Mutational analysis of an antibody Fv designed against ImpC

The target was the protein ImpC from Enterobacterales. Its site combined a helical face of hydrophobic and polar residues, adjoining strands, and loops bearing lysines and prolines.

Target sequence: MLRINVCFDASKKVPAKIQQALRAEIEKEILSNYERGVVSVGKGSSAEVSISGVDDDEKKVIMQKLEDIWQSDSWLP

Starting Fv: VH: QVQLQESGPGLVKPSQTLSLTCSFSGFSLSTFGVGVGWIRQPSGKGLEWLAHITSLDNKFYNPSLKSRLTISKDTSKNQVSLKITSVTAADTAVYFCAHISYLKPGSTYWGQGTLVTVSS VL: DIQMTQSTSSLSASVGDRVTITCRASQSVRYKLNWYQQKPGKAVKLLIYYISLLASGVPSRFSGSGSGTDYTLTISSLQQEDFATYFCQQDLSYRWTFGQGTKLEIK

Folding the sequences together gives this model.
């Protein structure tokens, strides 16, 4: 089961509607290709992304898709 | 602590290639969601973005300069390089490198800049 | 390409003044609008990100606002250390563009 965690640095505010929109975009563009998967978007002690439940080659594909989402403007509210 | 420092030739003759190196510490380009960008500022003028490179080796260039720019990284050395071909006096500027994080908006950490003068 | 315009190239003001610096985008940059401060001989400093959010360590006298294509940076009570050049910047769609800068000078 694919798991994607996106963690923003808790010392910086990121508006909730941006976090919700990012989660929705990841569900649409990435999780839709998997039978079972979960994504969480929130704040933590440091900014990080973690991907589990897939092999290293698939992780690289998903990381590239995440970077494409960050570089895109189509999902921003 | 994140720190970046630019190094360059100081003086370059017209038509030559300008080579710049950004050496950094406090982060690694093996880490997802980070990158390094290059910005320049001609004397008394504004900031102009040139290029950036990400940890995934994706490269982005200012389209007005793209044919003359090459950005690259050496992850093991914590270095990012920029080359600008066929320089003219218009390329005289202070050159900055900056840390990019796609998980933290904006560019918090910049180098102090290095002056490059194009003169015969 | 999204063009950022700061129509005022320099402003004169006194300590204690309220100062507003404006920036216009050629199209909406959504939330990807940042403000930077530059002083001679110093590293460029991020002040505001996502239009209105203060970067770490930035005094509360700085604020940002705006929507659509019009954005502002406000300094509510100008201090001696605030005399600098201020740039707006968009980081949308793989390309960064900066405004031309507004230099804030002592009157």
């Amino acid at each position: 089961m694919l798991r994607i965690n996106v963690c923003f640095d808790a010392s910086k505010k990121v508006p909730a509607k941006i976090q919700q929109a990012l989660r929705a975009e990841i569900e649409k563009e990435i999780l839709s290709n998997y039978e079972r998967g979960v994504v969480s978007v929130g704040k933590g002690s440091s900014a990080e992304v973690s991907i589990s439940g897939v092999d290293d080659d698939e992780k690289k594909v998903i990381m590239q898709k995440l970077e494409d989402i960050w570089q895109s403007d189509s999902w921003l509210p | 602590q994140v720190q970046l420092q630019e190094s360059g030739p100081g003086l370059v003759k017209p038509s030559q290639t300008l080579s710049l190196t950004c050496s950094f510490s406090g982060f690694s380009l093996s880490t997802f969601g980070v990158g390094v960008g290059w910005i320049r500022q001609p004397s008394g003028k504004g900031l102009e973005w040139l290029a950036h490179i990400t940890s995934l080796d994706n490269k982005f260039y200012n389209p007005s300069l793209k044919s003359r720019l090459t950005i690259s990284k050496d992850t093991s050395k914590n270095q990012v390089s920029l080359k600008i071909t066929s320089v003219t006096a218009a390329d005289t500027a202070v050159y900055f490198c900056a840390h990019i994080s796609y998980l933290k908006p904006g560019s918090t950490y910049w180098g102090q800049g290095t002056l490059v003068t194009v003169s015969s | 390409d999204i063009q950022m315009t700061q129509s005022t190239s320099s402003l004169s003001a006194s300590v204690g003044d309220r100062v507003t610096i404006t920036c216009r985008a050629s199209q909406s940059v959504r939330y990807k609008l940042n403000w930077y401060q530059q002083k001679p001989g110093k590293a460029v400093k991020l002040l505001i990100y996502y239009i209105s959010l203060l970067a770490s360590g930035v005094p509360s006298r700085f604020s940002g606002s705006g929507s659509g294509t019009d954005y502002t940076l406000t300094i509510s009570s100008l201090q001696q250390e605030d005399f600098a050049t201020y740039f707006c910047q968009q980081d949308l769609s793989y390309r960064w563009t900066f405004g031309q800068g507004t230099k804030l000078e002592i009157k």

All structures and outcomes here came from computation, with no affinity measured. The prefixes H: and L: mark the binder's heavy and light chains, each numbered sequentially, and unprefixed residues belong to the target. Each mutant was made from and compared with the reference, the best design up to that point.

(1) H:Phe32Ile/H:Val36Ile/L:Leu53Ile was predicted to be beneficial and became the reference. H:Ile32 still lay against Val49, Met63 and Trp70 but no longer reached Leu66, and position H:36 had no stable target contact. L:Ile53 kept Lys13 and added Pro15, while two light-chain hydrogen bonds to Asp73 disappeared. The added nonpolar contact may have helped, but no mutation was isolated.

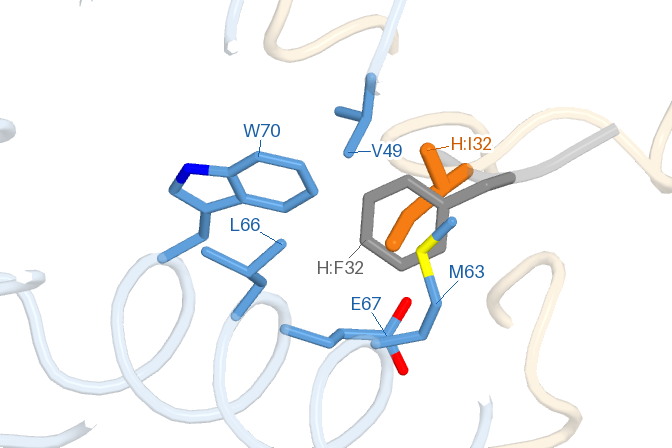
H:Phe32Ile (old side chain gray, new orange) is shown with target residues Val49, Met63, Leu66 and Trp70 (blue). Each close-up shows one of several predicted models, with close polar atoms joined by dashes; the text follows the consensus of the predictions, so the two can differ.

(2) With H:Phe60Tyr/H:Lys104Ser, predicted affinity increased, and both mutations were carried forward. H:Tyr60 preserved the contact with Gln71. In CDR-H3, lysine had rested against Asp9 and Ala47, whereas serine gave up Ala47 and hydrogen-bonded to Asp9. L:Tyr49 also gained contacts with Lys12. A short hydroxyl side chain may fit well beside the Asp9 strand.

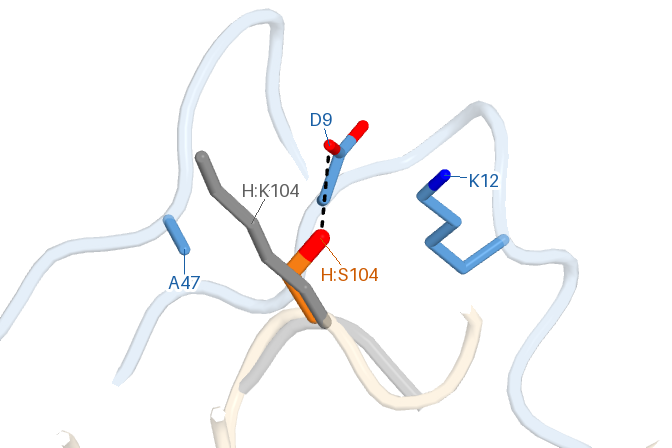
H:Lys104Ser is shown with Asp9, Lys12 and Ala47.

(3) H:Ile32Leu/H:Gly106Leu was predicted to bind far worse and was discarded. H:Leu32 kept only Met63, losing Val49 and Trp70, and H:Leu106 found no stable partner. CDR-H3 gained contacts with Gln71 and Val49 but lost both hydrogen bonds to Asp9, from H:Ser104 and the H:Leu103 backbone. Replacing a flexible glycine may have distorted the loop.

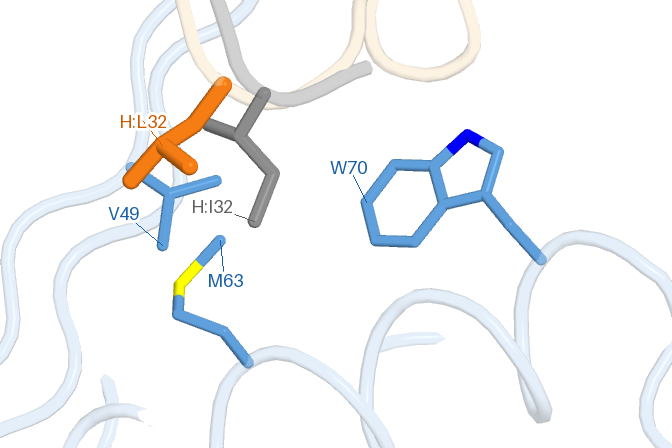
H:Ile32Leu is shown with Val49, Met63 and Trp70.

(4) H:Leu103Ser/L:Tyr31Trp/L:Tyr94Arg reduced predicted binding, so the reference stood. H:Leu103 had contacted Phe8, Glu48 and Trp70 and paired with the Asp9 backbone; serine retained only Phe8. L:Arg94 lost Glu67, while L:Trp31 added Pro15, Lys17 and a hydrogen bond to the Pro77 backbone. The loss of hydrophobic packing in CDR-H3 plausibly outweighed these gains.

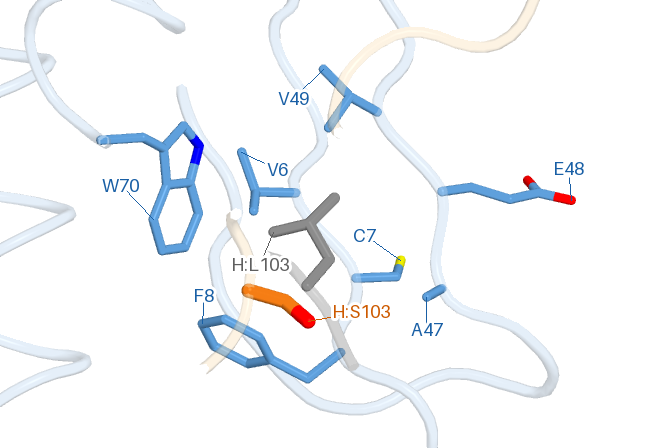
H:Leu103Ser is shown with Phe8, Ala47, Glu48, Val49 and Trp70.

(5) H:Ile32Phe/H:Tyr102Asp/L:Ser93Gly improved predicted binding and became the reference. The restored phenylalanine added Leu66 and Glu67 to Val49, Met63 and Trp70. H:Asp102 lay against Trp70 as tyrosine had, L:Gly93 gave up hydrogen bonds to Gln71 and Asp73, and H:Tyr60 gained one to Glu67. The ring may fill the hydrophobic patch more fully, but mutant 1 had improved while losing it, so it cannot take the credit alone.

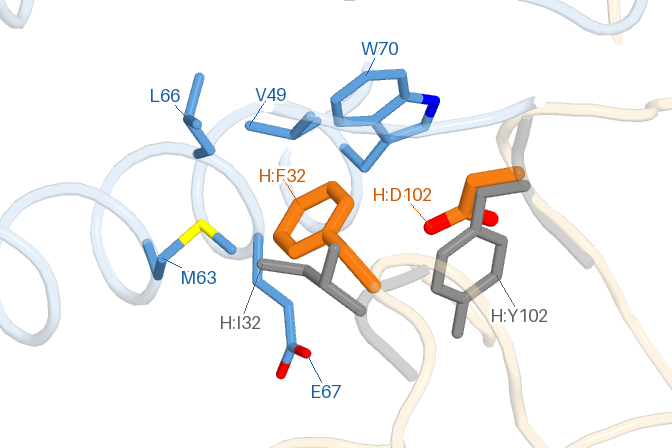
H:Ile32Phe and H:Tyr102Asp are shown with Val49, Met63, Leu66, Glu67 and Trp70.

(6) H:Leu56Ile/L:Tyr31Leu/L:Gly93Leu was expected to hurt and was not kept. H:Ile56 retained Met63, Gln64 and Glu67, and L:Leu93 reached Ser72. The clearest loss was at L:31, where tyrosine had hydrogen-bonded to Lys17 and covered Ile18 and Pro77, while leucine touched only Ile18. This may have contributed, although the three effects were not separated.

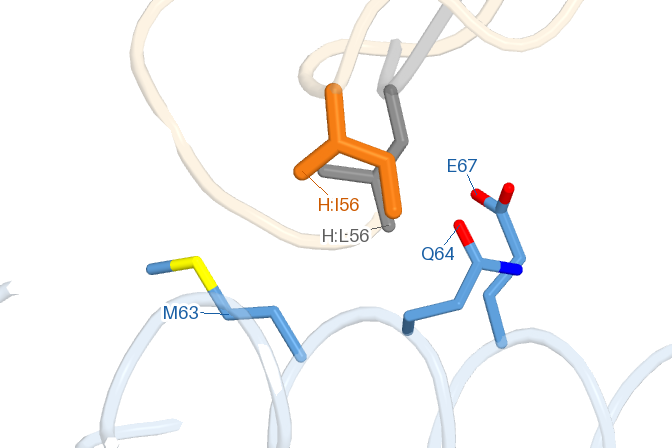
H:Leu56Ile is shown with Met63, Gln64 and Glu67.

(7) H:Leu103Ile/L:Tyr31Asn/L:Tyr50Ala was predicted to be strongly deleterious and was dropped. The complex could not be modelled reliably, leaving the new contacts unknown. The original residues had covered three patches: H:Leu103 around Phe8 and Trp70, L:Tyr31 around Lys17 and Pro77, and L:Tyr50 across Val14, Pro15 and Ile18. Altering all three may have removed too much packing.

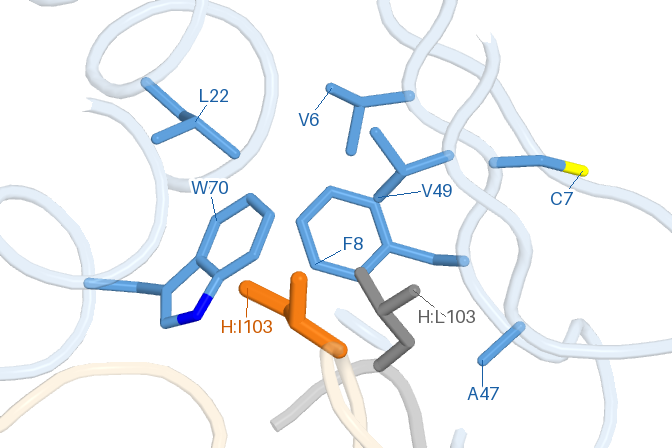
H:Leu103Ile is shown with Val6, Phe8, Ala47, Val49 and Trp70.

(8) H:Ser101His/L:Val29Tyr/L:Ile53Asp was predicted to be neutral, and the reference was retained. H:His101 made a new contact with Ala47, and L:29 remained without a stable partner. L:Asp53 only grazed Lys13 and Pro15, against which isoleucine had packed, and L:Tyr50 lost Val14. Gains at Ala47, Trp70 and Leu76 may have offset these losses.

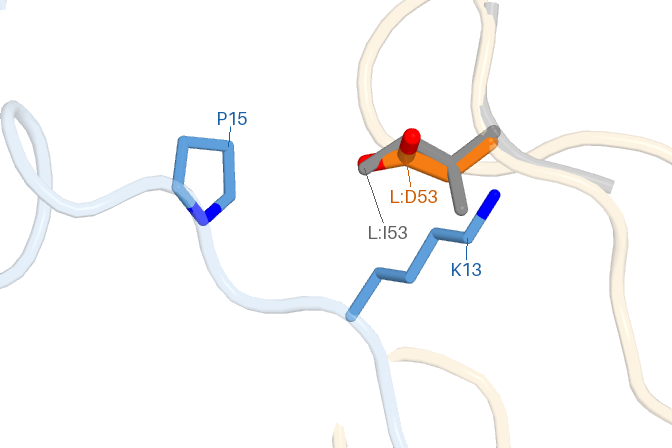
L:Ile53Asp is shown with Lys13 and Pro15.

(9) With L:Tyr31Glu/L:Tyr94Ile, predicted affinity decreased, and neither mutation was kept. L:Glu31 formed a salt bridge with Lys17 in place of the hydrogen bond but lost Pro77. L:Ile94 held Gln71 and lost Glu67. The new charge pair apparently did not compensate, perhaps because a salt bridge must repay the cost of shedding water.

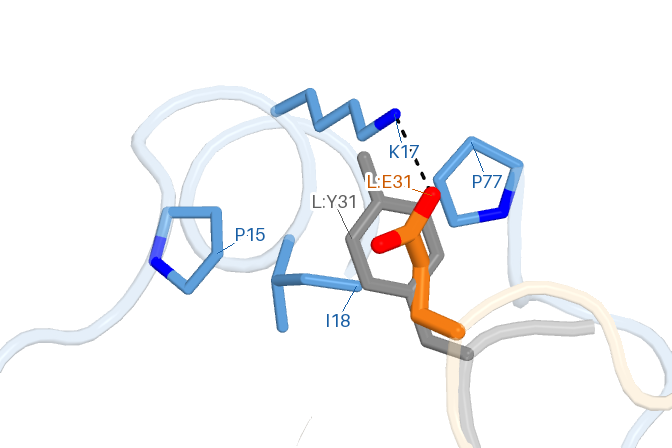
L:Tyr31Glu is shown with Pro15, Lys17, Ile18 and Pro77.

(10) H:Tyr60Ile/H:Ser104Tyr was predicted to bind worse and was set aside. H:Ile60 could not hydrogen-bond to Glu67 and scarcely reached Gln71. H:Tyr104 contacted Phe8, Lys12, Val14 and the Asp9 backbone, but neighbouring H:Leu103 lost Glu48 and its own backbone bond to Asp9. The bulky ring may have made its contacts by displacing the loop.

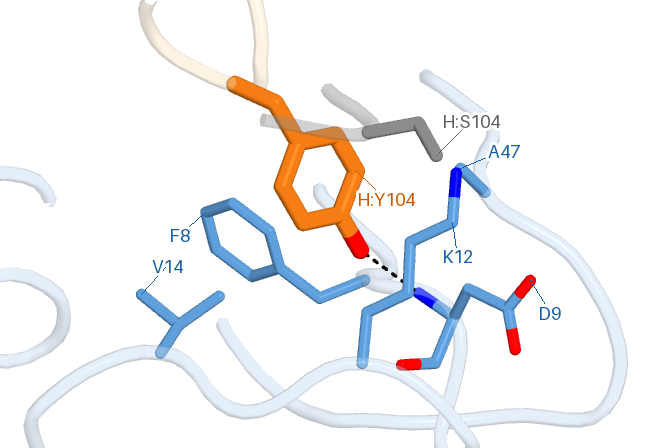
H:Ser104Tyr is shown with Phe8, Asp9, Lys12 and Val14, with the old binder superposed on the new pose.

(11) H:Asp102Glu/H:Ser104Glu/H:Pro105Ile was predicted to be deleterious and was not adopted. H:Glu102 stayed on Trp70, and H:Ile105 added Phe8 to the existing Val14 contact. H:Glu104 replaced the hydrogen bond to Asp9 with a nearby negative charge, making repulsion a plausible cause.

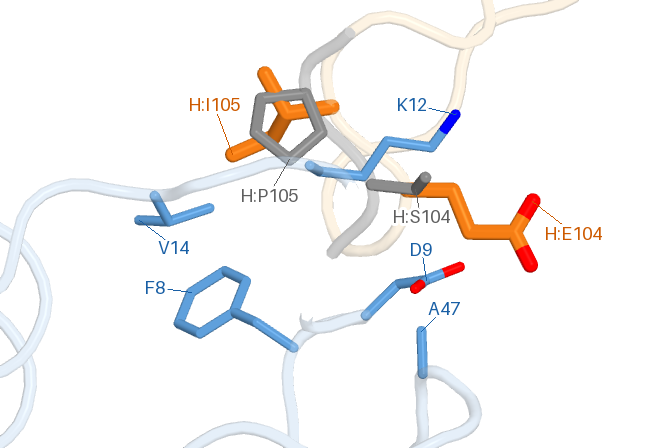
H:Pro105Ile and H:Ser104Glu are shown with Phe8, Asp9, Lys12 and Val14.

(12) For H:Phe32Val/H:Tyr60Asn, predicted binding was reduced, and the reference stood. Valine kept Val49, Met63 and Trp70 but lost Leu66 and Glu67. H:Asn60 lost the hydrogen bond to Glu67 and most contact with Gln71. Both side chains may have been too short, although isoleucine at H:32 had been tolerated with the same partners as valine.

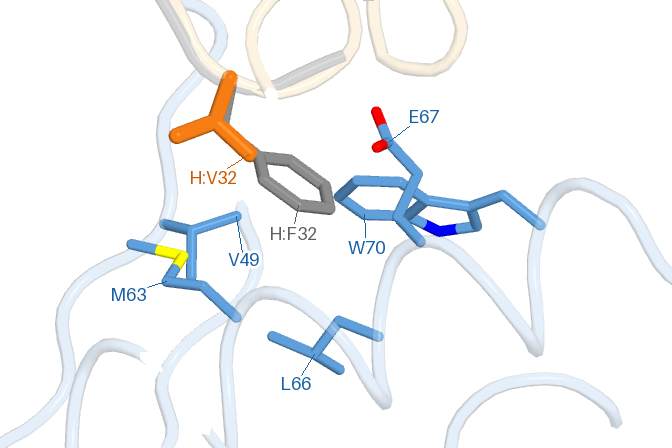
H:Phe32Val is shown with Val49, Met63, Leu66, Glu67 and Trp70.

(13) L:Arg30Lys/L:Gly93Ser left predicted binding essentially unchanged and was not carried forward. Lysine still lay along Leu76, with its hydrogen bond going to the backbone of Asp73 rather than Leu76. L:Ser93 regained its bond to the Gln71 backbone. The result suggested that glycine at L:93 was not essential to the gain in mutant 5.

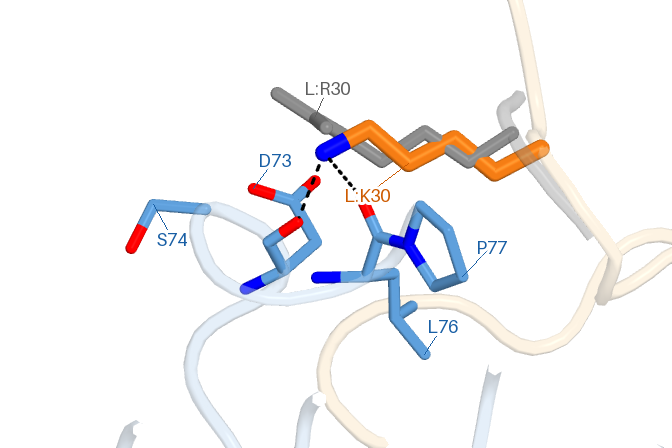
L:Arg30Lys is shown with Asp73, Ser74, Leu76 and Pro77.

(14) With H:Ser107Tyr/L:Gly93Lys/L:Tyr94His, predicted affinity decreased sharply, and the mutant was discarded. L:Lys93 formed a salt bridge with Asp73, but H:Tyr107 lost the hydrogen bond to Lys12 and L:His94 lost Glu67. H:Tyr60 also left Glu67 and Gln71, and the H:Leu103 backbone bond to Asp9 disappeared. Such dispersed losses suggested that the Fv had shifted on the target.

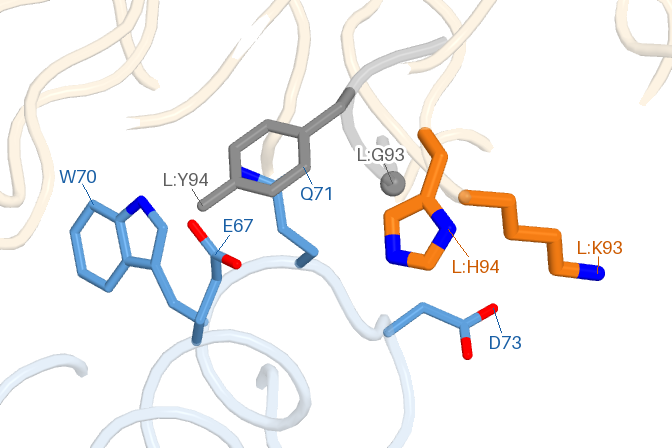
L:Tyr94His and L:Gly93Lys are shown with Glu67, Trp70, Gln71 and Asp73.

(15) H:Ser107Asp/L:Ser56Gly was predicted to be neutral, leaving the reference in place. Both serines had hydrogen-bonded to Lys12. H:Asp107 formed a salt bridge with it but also approached the negatively charged Asp9, and L:Gly56 made no stable contact. The attraction may have been cancelled by repulsion and the lost bond.

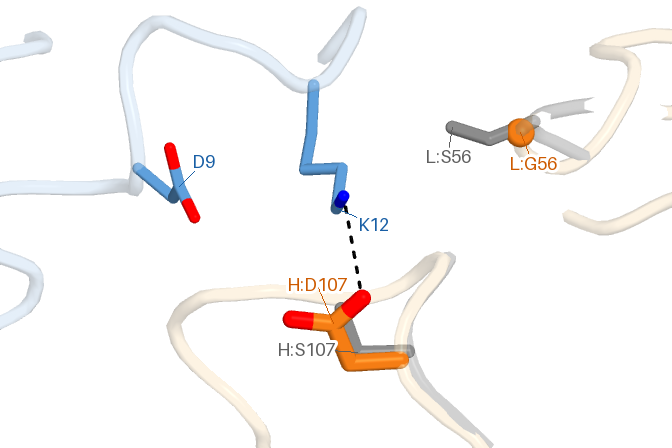
H:Ser107Asp and L:Ser56Gly are shown with Asp9 and Lys12.

(16) H:Ser104His/L:Lys32Val was expected to hurt greatly and was not kept. Histidine spread over Phe8, Asp9 and Lys12, exchanging serine's hydrogen bond for one to the Asp9 backbone. L:Val32 only brushed Leu76, where lysine had packed. Crowding at H:104 and lost reach at L:32 are possible causes, but the contacts did not explain the size of the drop.

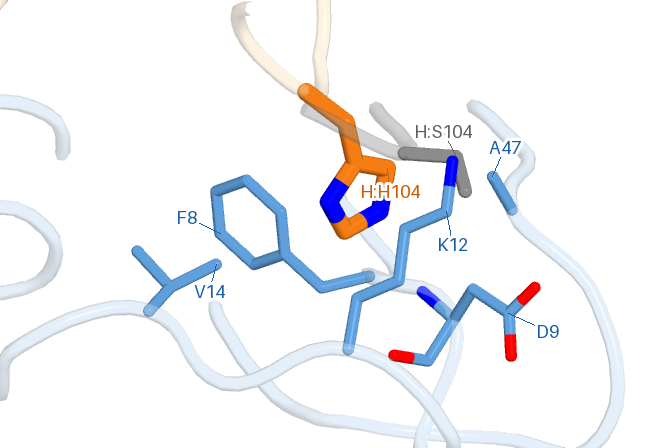
H:Ser104His is shown with Phe8, Asp9, Lys12 and Val14.

(17) H:Asp102Ser/H:Ser104Asp/L:Arg30Ile was predicted to bind far worse and was dropped. H:Ser102 added a backbone hydrogen bond to Trp70, while L:Ile30 stayed on Leu76 without arginine's hydrogen bond. H:Asp104 gained a salt bridge with Lys12 but placed its charge near Asp9. The bonds from H:Leu103 to Asp9 and from L:Tyr49 to Lys13 were lost. As in mutant 11, an acid at H:104 appeared unfavorable.

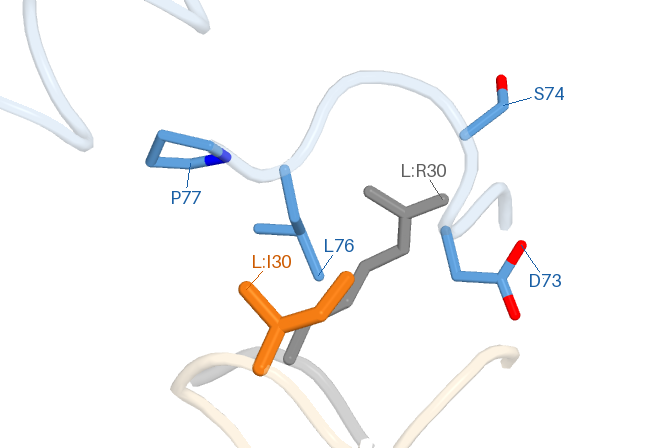
L:Arg30Ile is shown with Asp73, Ser74, Leu76 and Pro77.

(18) For L:Arg30Val/L:Tyr31Ile/L:Tyr94Arg, predicted binding was about unchanged, and the reference was retained. L:Val30 and L:Ile31 both contacted Leu76, and the latter kept Ile18. Hydrogen bonds to Leu76 and Lys17 vanished, L:Arg94 and H:Tyr60 lost Glu67, and L:Tyr50 lost Val14 and Ile18. The contacts did not explain this tolerance, which cautioned against blaming earlier declines on L:31 or L:94 alone.

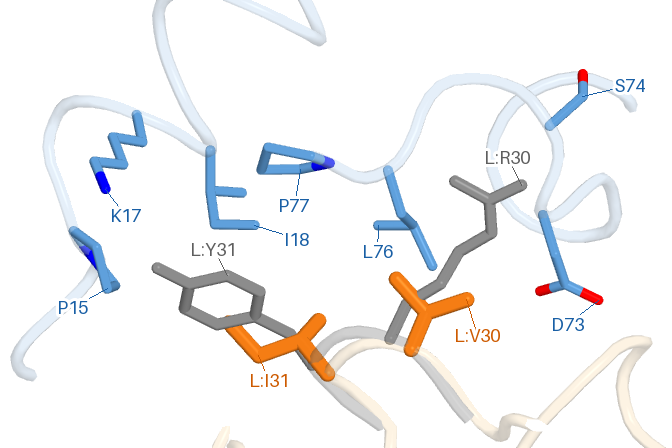
L:Tyr31Ile and L:Arg30Val are shown with Lys17, Ile18, Leu76 and Pro77.

The best design overall was mutant 5, which had a confidently modelled interface and was predicted to bind far better than the starting Fv. It differed from the start by H:Val36Ile/H:Phe60Tyr/H:Tyr102Asp/H:Lys104Ser/L:Leu53Ile/L:Ser93Gly.

Final Fv: VH: QVQLQESGPGLVKPSQTLSLTCSFSGFSLSTFGVGIGWIRQPSGKGLEWLAHITSLDNKYYNPSLKSRLTISKDTSKNQVSLKITSVTAADTAVYFCAHISDLSPGSTYWGQGTLVTVSS VL: DIQMTQSTSSLSASVGDRVTITCRASQSVRYKLNWYQQKPGKAVKLLIYYISILASGVPSRFSGSGSGTDYTLTISSLQQEDFATYFCQQDLGYRWTFGQGTKLEIK

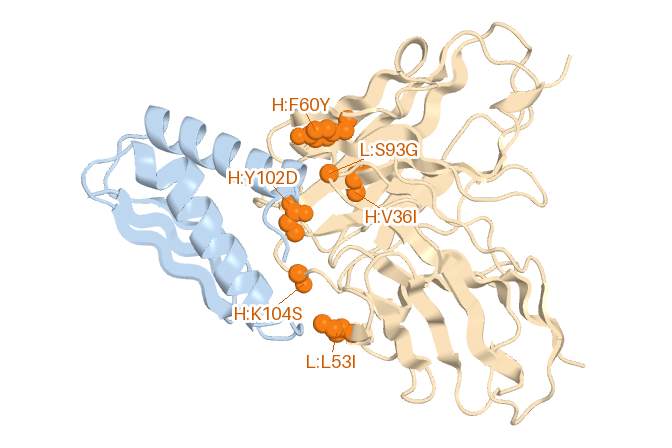
The final complex is shown with the target pale blue, the binder pale orange and the side chains that differ from the start as orange spheres.

Because every mutant combined several mutations, preferences at single positions remain inferences. The predictions favored hydrophobic side chains around Trp70: phenylalanine at H:32, with isoleucine tolerated, and leucine at H:103, reaching across to Phe8. Beside them, H:Thr54, H:Asn58 and H:Tyr60 supplied hydrogen bonds to Glu67, and both mutants lacking an aromatic ring at H:60 fared worse. At the Asp9 strand, the predictions favored a small, uncharged hydrogen-bond donor, serine, at H:104, together with an intact backbone bond from H:Leu103.

In the light chain, the favored design covered the Lys13 to Ile18 region with L:Tyr31, L:Tyr50 and L:Ile53, and Leu76 with the long side chains of L:Arg30 and L:Lys32. Positions L:30, L:31, L:53, L:93 and L:94 each accepted a substitution in some combination. The predictions argued against bulky or acidic residues at H:104, replacing H:Leu103, and large residues at H:106 or H:107. New salt bridges were no substitute for fit, since no mutant that added one improved predicted binding.